The starting design was a nanobody modelled against a bacterial protein, ribosomal RNA small subunit methyltransferase E, with all three CDR loops touching the target. All structures here were computed, and each change in binding was a prediction that no measurement confirmed.

Target: MHRFFIAPDVLRHDHIALTDEILRHMAVLRLARGAEILLLDGLGNLCHCRIDHLDRKSGSAMVLSRCTQQETAFPVELMQALPKADKMELVLQKGTELGITGFTPLQTSRSVPRLKPERETQRHQRWLRIIREAARQCRRPLLPSLAAIRPLDEALGQCRSELRLMLWEEGSQPLDAVLPERIPAGAAVLIGPEGGFSREEAETARQHGFVPVLFGPRILRSETAGFAAATILQYRYGDLAGRV

Starting binder: QVQLVESGGGVVQPGRSLRLSCAASGSFYNAYIMGWYRQAPGKQRELVASIYTLLDATNYADSVKGRFTISRDNSKNTMYLQMNSLKPEDTAVYYCYAKVRDPLPRGRPRLTDYWGQGTQVTVSS

Predicted complex (target, then binder):
Amino acid sequence: MHRFFIAPDVLRHDHIALTDEILRHMAVLRLARGAEILLLDGLGNLCHCRIDHLDRKSGSAMVLSRCTQQETAFPVELMQALPKADKMELVLQKGTELGITGFTPLQTSRSVPRLKPERETQRHQRWLRIIREAARQCRRPLLPSLAAIRPLDEALGQCRSELRLMLWEEGSQPLDAVLPERIPAGAAVLIGPEGGFSREEAETARQHGFVPVLFGPRILRSETAGFAAATILQYRYGDLAGRV
Amino acid sequence: QVQLVESGGGVVQPGRSLRLSCAASGSFYNAYIMGWYRQAPGKQRELVASIYTLLDATNYADSVKGRFTISRDNSKNTMYLQMNSLKPEDTAVYYCYAKVRDPLPRGRPRLTDYWGQGTQVTVSS
Repeated sequence: MHRFFIAPDVLRHDHIALTDEILRHMAVLRLARGAEILLLDGLGNLCHCRIDHLDRKSGSAMVLSRCTQQETAFPVELMQALPKADKMELVLQKGTELGITGFTPLQTSRSVPRLKPERETQRHQRWLRIIREAARQCRRPLLPSLAAIRPLDEALGQCRSELRLMLWEEGSQPLDAVLPERIPAGAAVLIGPEGGFSREEAETARQHGFVPVLFGPRILRSETAGFAAATILQYRYGDLAGRV
Repeated sequence: QVQLVESGGGVVQPGRSLRLSCAASGSFYNAYIMGWYRQAPGKQRELVASIYTLLDATNYADSVKGRFTISRDNSKNTMYLQMNSLKPEDTAVYYCYAKVRDPLPRGRPRLTDYWGQGTQVTVSS
């Protein structure tokens, strides 16, 4: 049964007008009147619907039943310095599949520069679409959040996660020595750009409680490290261990 | 976890404008929904305007469409409500609202509703 995301205020109606984005997706999937679909608000609410009207410019669905699903993933915030090229898209896609619950893109001294406001808005909307498509494909009912790009110092000061990890070589400890046995309330993972953090940036992160760690003996690329950490944390504390 | 503080309320004549602000502490950048509600004396709290961040979608009550505009400044953790062409019927306490994913020590994380304390808006001649 095909899945589509729609705003919560629209989802509460018994007869739902379909968005242009959904109509375009339905056209690609060749869905017709009478087909059954799932509409989701990305907040854990699902509606099982039947398409009762569908043409090129408009469509609607009737709600047959409603349910809720709770998040099974352990809370993981990925604080990702902006990588080169389109690598952020890989971070978002794979991070969503592997249970990241929030993405915080970072501006650091060695990350790529931010775009002008208009292009930044367009890129943010593109990133939201990548997250939604990844969540549809992996059947994730709660969407991870995506923050606006923030300076590193601001993001560090606003971090509320109990467990705070930074991928950083100097003074690093083995991950097993840092991970608590009891399940923490949540975690933040701080990943630098291709050129790493400056020493000053790393020290600032330590002052905010971020513990330097490495993920094994091989050097991970910036776009790999975040969802690799998510995989480890979801196995240890979350839903990748088969606990539900 | 998140503390919301409204400002910008006051007494104005019909037809005038006000701009409400909501400053947030904590994890406002994690909000899934940001919005404004209002409550007139003797009435239930009602939605005025909201932003659903995961689709970048806005929603407005019919009574304020075309007159009110919700916006946010992500760099300052601040949300705004621009209220134009105010009417006596707009008189109410206005509340800032956010729905945020909270990490909870027990059990699975959940979405939590946060409310400000409210700011009075009075529209009278």

Numbering runs sequentially along each chain, without an antibody scheme. CDR1 lay against target S145, R150 and Q158. CDR2 covered the target's N-terminal residues and reached Q125 and R132, while CDR3 met target L43, E71, P75 and L142. Each variant was made from the best design so far, the baseline, and compared with it.

The first variant combined Y52K, L54W, P103Y and L104Y. Y52 had rested on target A7, P8 and L43 and hydrogen-bonded to the D41 backbone. L54 had met target R132 and L143, and the other two lay by target A185. The target was predicted to find this a far looser partner. No reliable pose emerged, so the damage could not be traced to one mutation.

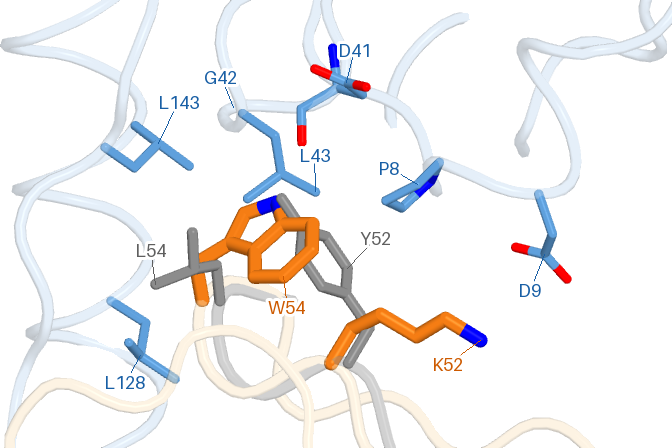
L54W and Y52K near target P8, D41, L43 and L143, with old side chains gray, new ones orange and target residues blue. In every panel, a dashed line is a polar contact in that particular model; the text follows the consensus of the predictions, so the two can differ.

R108Y replaced a CDR3 arginine that only grazed target Q70 and E71. Its predicted effect on binding was about nil. The tyrosine found no lasting contact, suggesting that this position contributed little with either side chain.

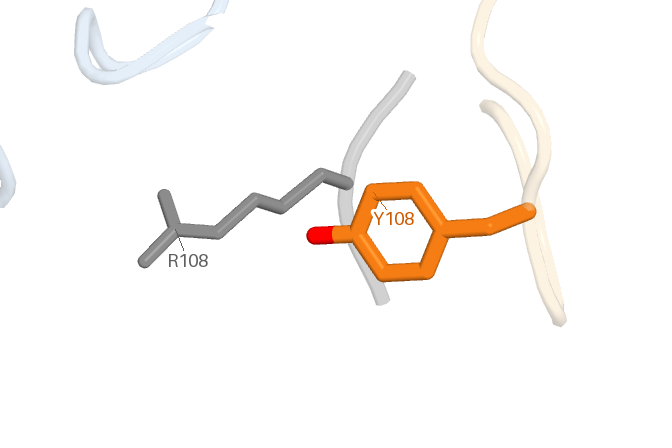
R108Y, with the old binder laid onto the new pose and no target residue close enough to draw.

D56G removed a CDR2 side chain that hydrogen-bonded to target Q125. Computed binding deteriorated, and the glycine made no stable contact. The lost bond was the likely cause, though glycine may also have loosened the loop.

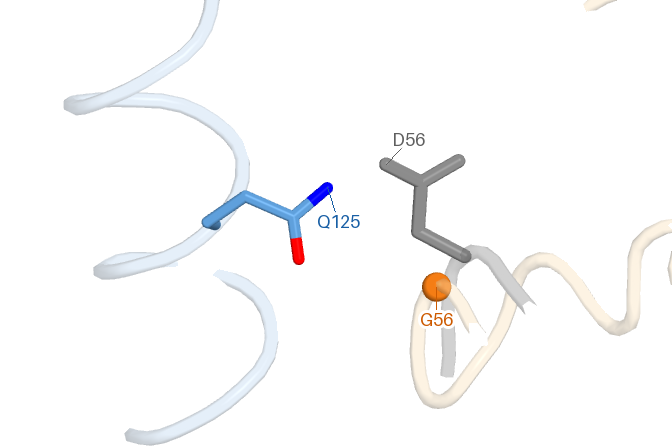
D56G beside target Q125.

P109I changed a CDR3 proline lying on target E71 and P75. Contact with the target was predicted to strengthen, and this became the baseline. Isoleucine touched the same residues, so the contacts did not explain the gain, though a branched nonpolar side chain may have fitted more snugly.

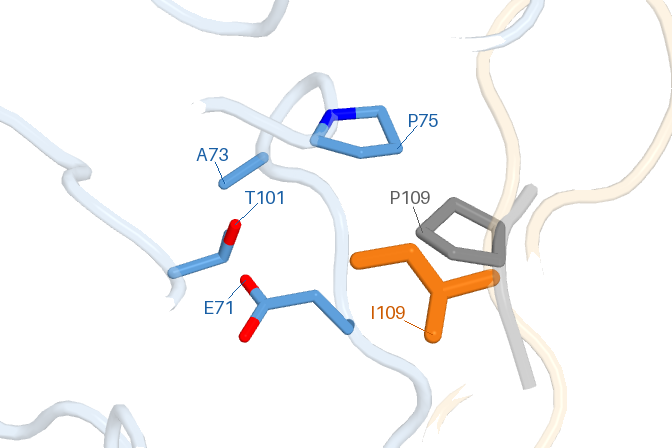
P109I with target E71, A73, P75 and T101.

Y29R, K99L, R101L and I109V came together. Y29 had leaned on target R150 and Q158 and hydrogen-bonded to E154, and K99 had brushed target L43. R101 had bonded to the backbone of target T101 and L143, while I109 sat on target E71 and P75. There was reason to expect neither stronger nor weaker binding, so the baseline stayed. R29 formed a salt bridge with target E77, L99 and L101 met target L43 and L142 respectively, and V109 kept the same partners. Gains and losses may have cancelled.

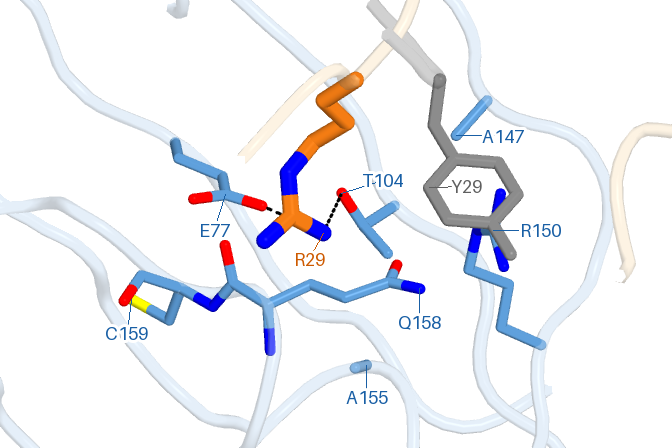
Y29R near target E77, R150 and Q158.

K99H altered the lysine at the edge of target L43. Predicted affinity stood below that of the baseline. Histidine touched that leucine just as lightly, leaving no clear explanation in the contacts.

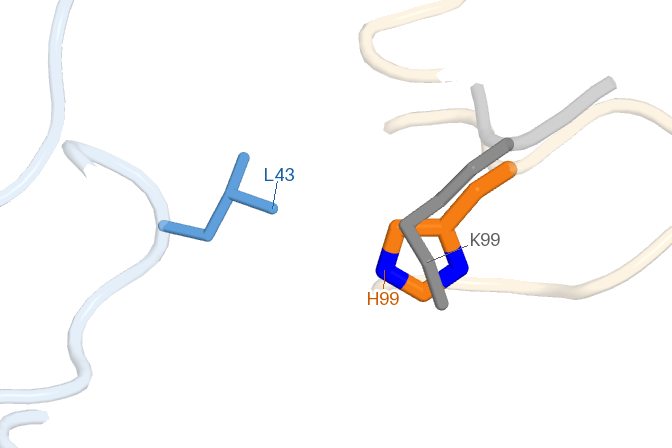
K99H beside target L43.

Next came L54D, L55P, R101K and R106Y. L54 had met target R132 and L143, and L55 had covered target F5, I6, A7 and R132. R101 had bonded to the target backbone, while R106 skimmed target I183 and P184. The variant was predicted to be a much looser partner, with no dependable pose. Putting a charge and a proline into a largely nonpolar CDR2 contact was a plausible cause, but neither was tested alone.

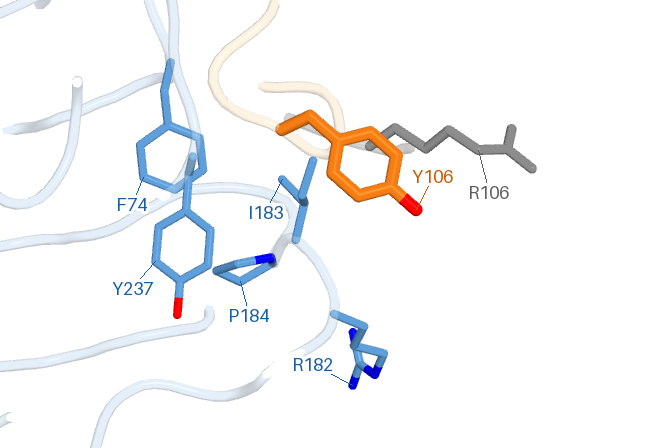
R106Y, laid onto the earlier design's pose, near target F74, I183 and P184.

N30I replaced a CDR1 asparagine that hydrogen-bonded to target S145. The computed effect on binding was roughly neutral, and it was not kept. Isoleucine only brushed the serine, and Y29 lost its packing on target R150 and Q158, so those contacts seemed dispensable.

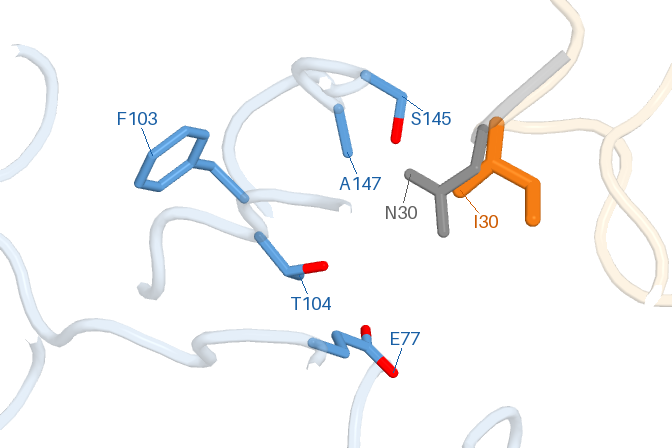
N30I near target S145 and A147.

R101K changed the arginine bonded to the backbone of target T101 and L143. Predicted binding held steady, as did the baseline. Lysine kept the bond to target T101 but lost the other, which apparently mattered little.

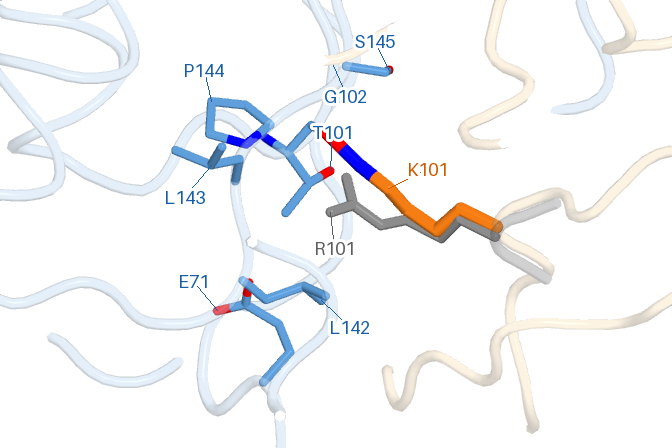
R101K with target T101, L142 and L143.

R101L took away that arginine's charge and its ability to make either bond. Contact with the target was expected to strengthen, and this became the baseline. The leucine itself hardly touched target L142, but binder Y32 and L111 now packed against that residue, and P103 reached target P75. A shorter, uncharged side chain probably let its neighbors settle onto the nonpolar patch. The earlier neutral combination had included R101L, so its companions there may have masked the benefit.

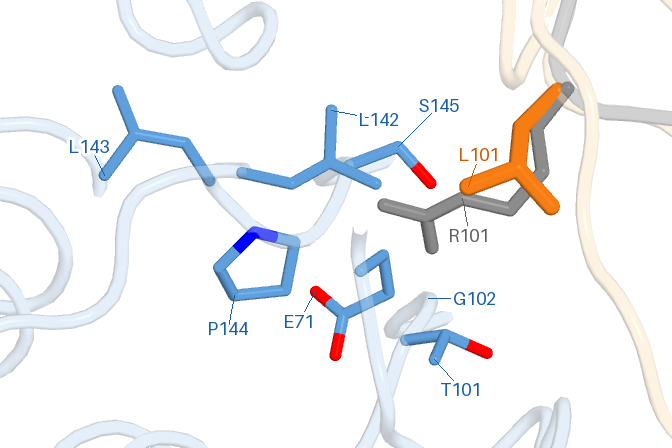
R101L with target T101, L142 and L143.

Y29L, L54Y, L104I and G107M followed. Y29 had contacted target R150, E154 and Q158, and L54 had met target R132 and L143. L104 and G107 had lightly touched the surface around target A185. There was reason to expect weaker binding. L29 lacked the bond to target E154, I104 changed little, and M107 found no lasting partner. Y54 took over Y52's contacts with target D41 and L43 and no longer bonded to R132. The larger ring may have disturbed CDR2, although the mutations could not be separated.

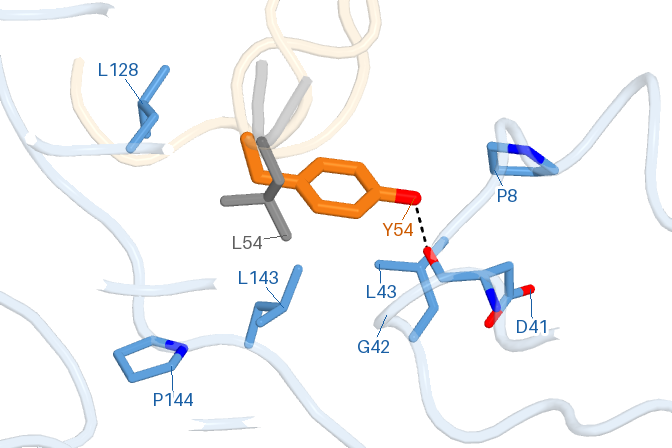
L54Y among target D41, G42, L43 and L143.

L55F enlarged the residue lying on target F5, I6, A7 and R132. Modelled affinity stood about level with the baseline, which was retained. The ring added target P8 and D41, but Y52 gave up target D41 and L43 as it gained D9, perhaps an even trade.

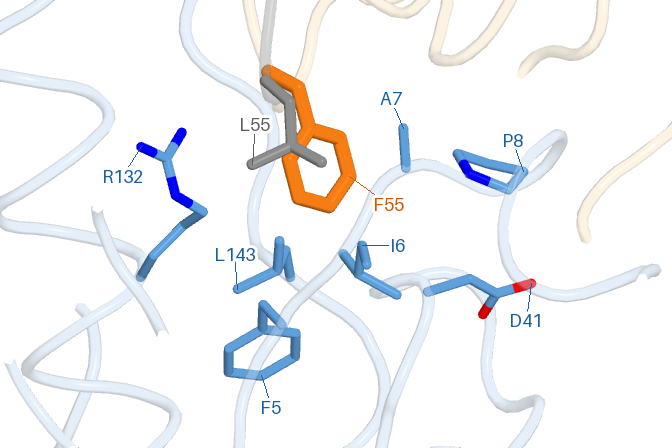
L55F with target F5, I6, A7, P8, D41 and R132.

Y29W swapped the ring contacting target R150, E154 and Q158. The target was predicted to find this an essentially unchanged partner, and it was not carried forward. Tryptophan lost the E154 hydrogen bond and added packing on target A147, suggesting that the tyrosine hydroxyl was not essential.

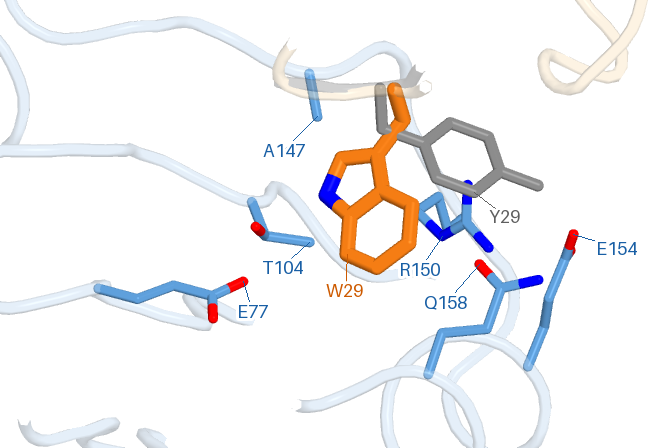
Y29W near target A147, R150, E154 and Q158.

I33Y changed a CDR1 residue in faint contact with target P8 and L43. The predicted effect was unfavorable. Tyrosine made no lasting contact, while Y29 lost target Q158 and L111 lost target L142. Its bulk may have nudged the neighboring loops out of place.

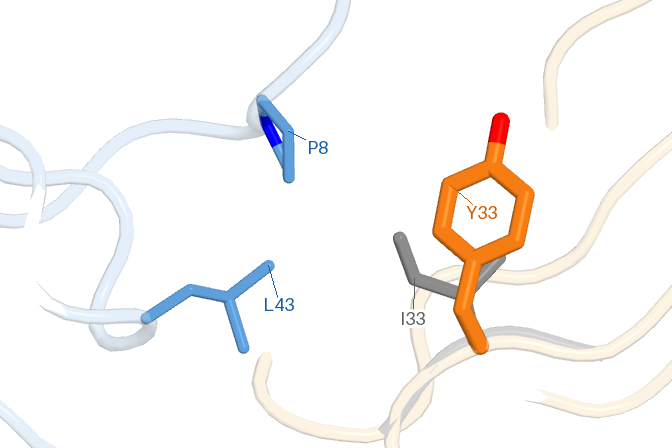
I33Y near target P8 and L43.

Y29F, N30P, L54N and L55F were made together. Y29 had contacted target R150, E154 and Q158, and N30 had rested on target S145. L54 had met target R132 and L143, and L55 had covered target F5 through A7 and R132. Computed binding improved, and all four were kept.

F29 moved to target P75, V76, E77, T101 and G102, while its neighbor F28 gained target R160 and S161. P30 lay on target S145 and A147. N54 retained the old contacts and added a hydrogen bond to the target P144 backbone, and F55 extended to target P8, D41 and L143. The rearranged CDR1 and the extra bond could both have helped. Only L55F had been tried alone, with little effect, so no single mutation could take the credit.

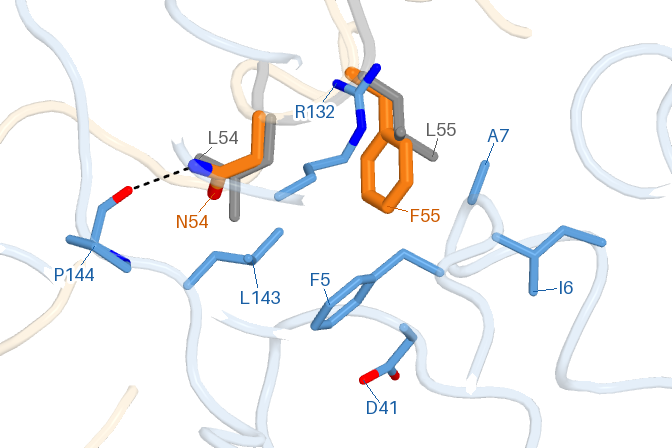
L55F and L54N with target F5, I6, A7, D41, R132, L143 and P144.

That variant was the best overall, carrying Y29F, N30P, L54N, L55F, R101L and P109I. Its modelled interface was confident, and its predicted binding was far better than at the start.

Final binder: QVQLVESGGGVVQPGRSLRLSCAASGSFFPAYIMGWYRQAPGKQRELVASIYTNFDATNYADSVKGRFTISRDNSKNTMYLQMNSLKPEDTAVYYCYAKVLDPLPRGRIRLTDYWGQGTQVTVSS

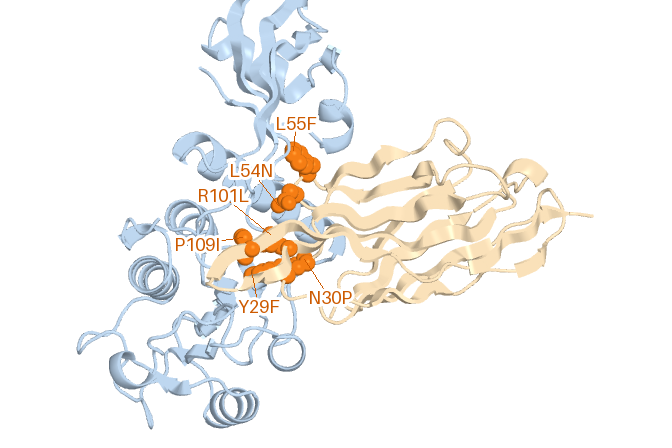
The final complex, with the target pale blue, the binder pale orange and side chains that differ from the start as orange spheres.

Overall, the predictions favored nonpolar coverage of target L43, L142 and L143, with binder Y32 and L111 packing there and leucine at 101 in place of a long positive side chain. They also favored isoleucine over proline at binder 109, against target P75. In CDR2, they supported keeping D56 bonded to target Q125, with leucine or phenylalanine at 55 over the target's N-terminal strand and Y52 alongside. Binder F29, P30 and N54 were favored only as part of a combination.

The predictions argued against glycine at binder 56, histidine at 99 and tyrosine at 33. Large aromatics or aspartate at 54, lysine at 52 and proline at 55 also warranted caution, though each appeared only alongside other mutations.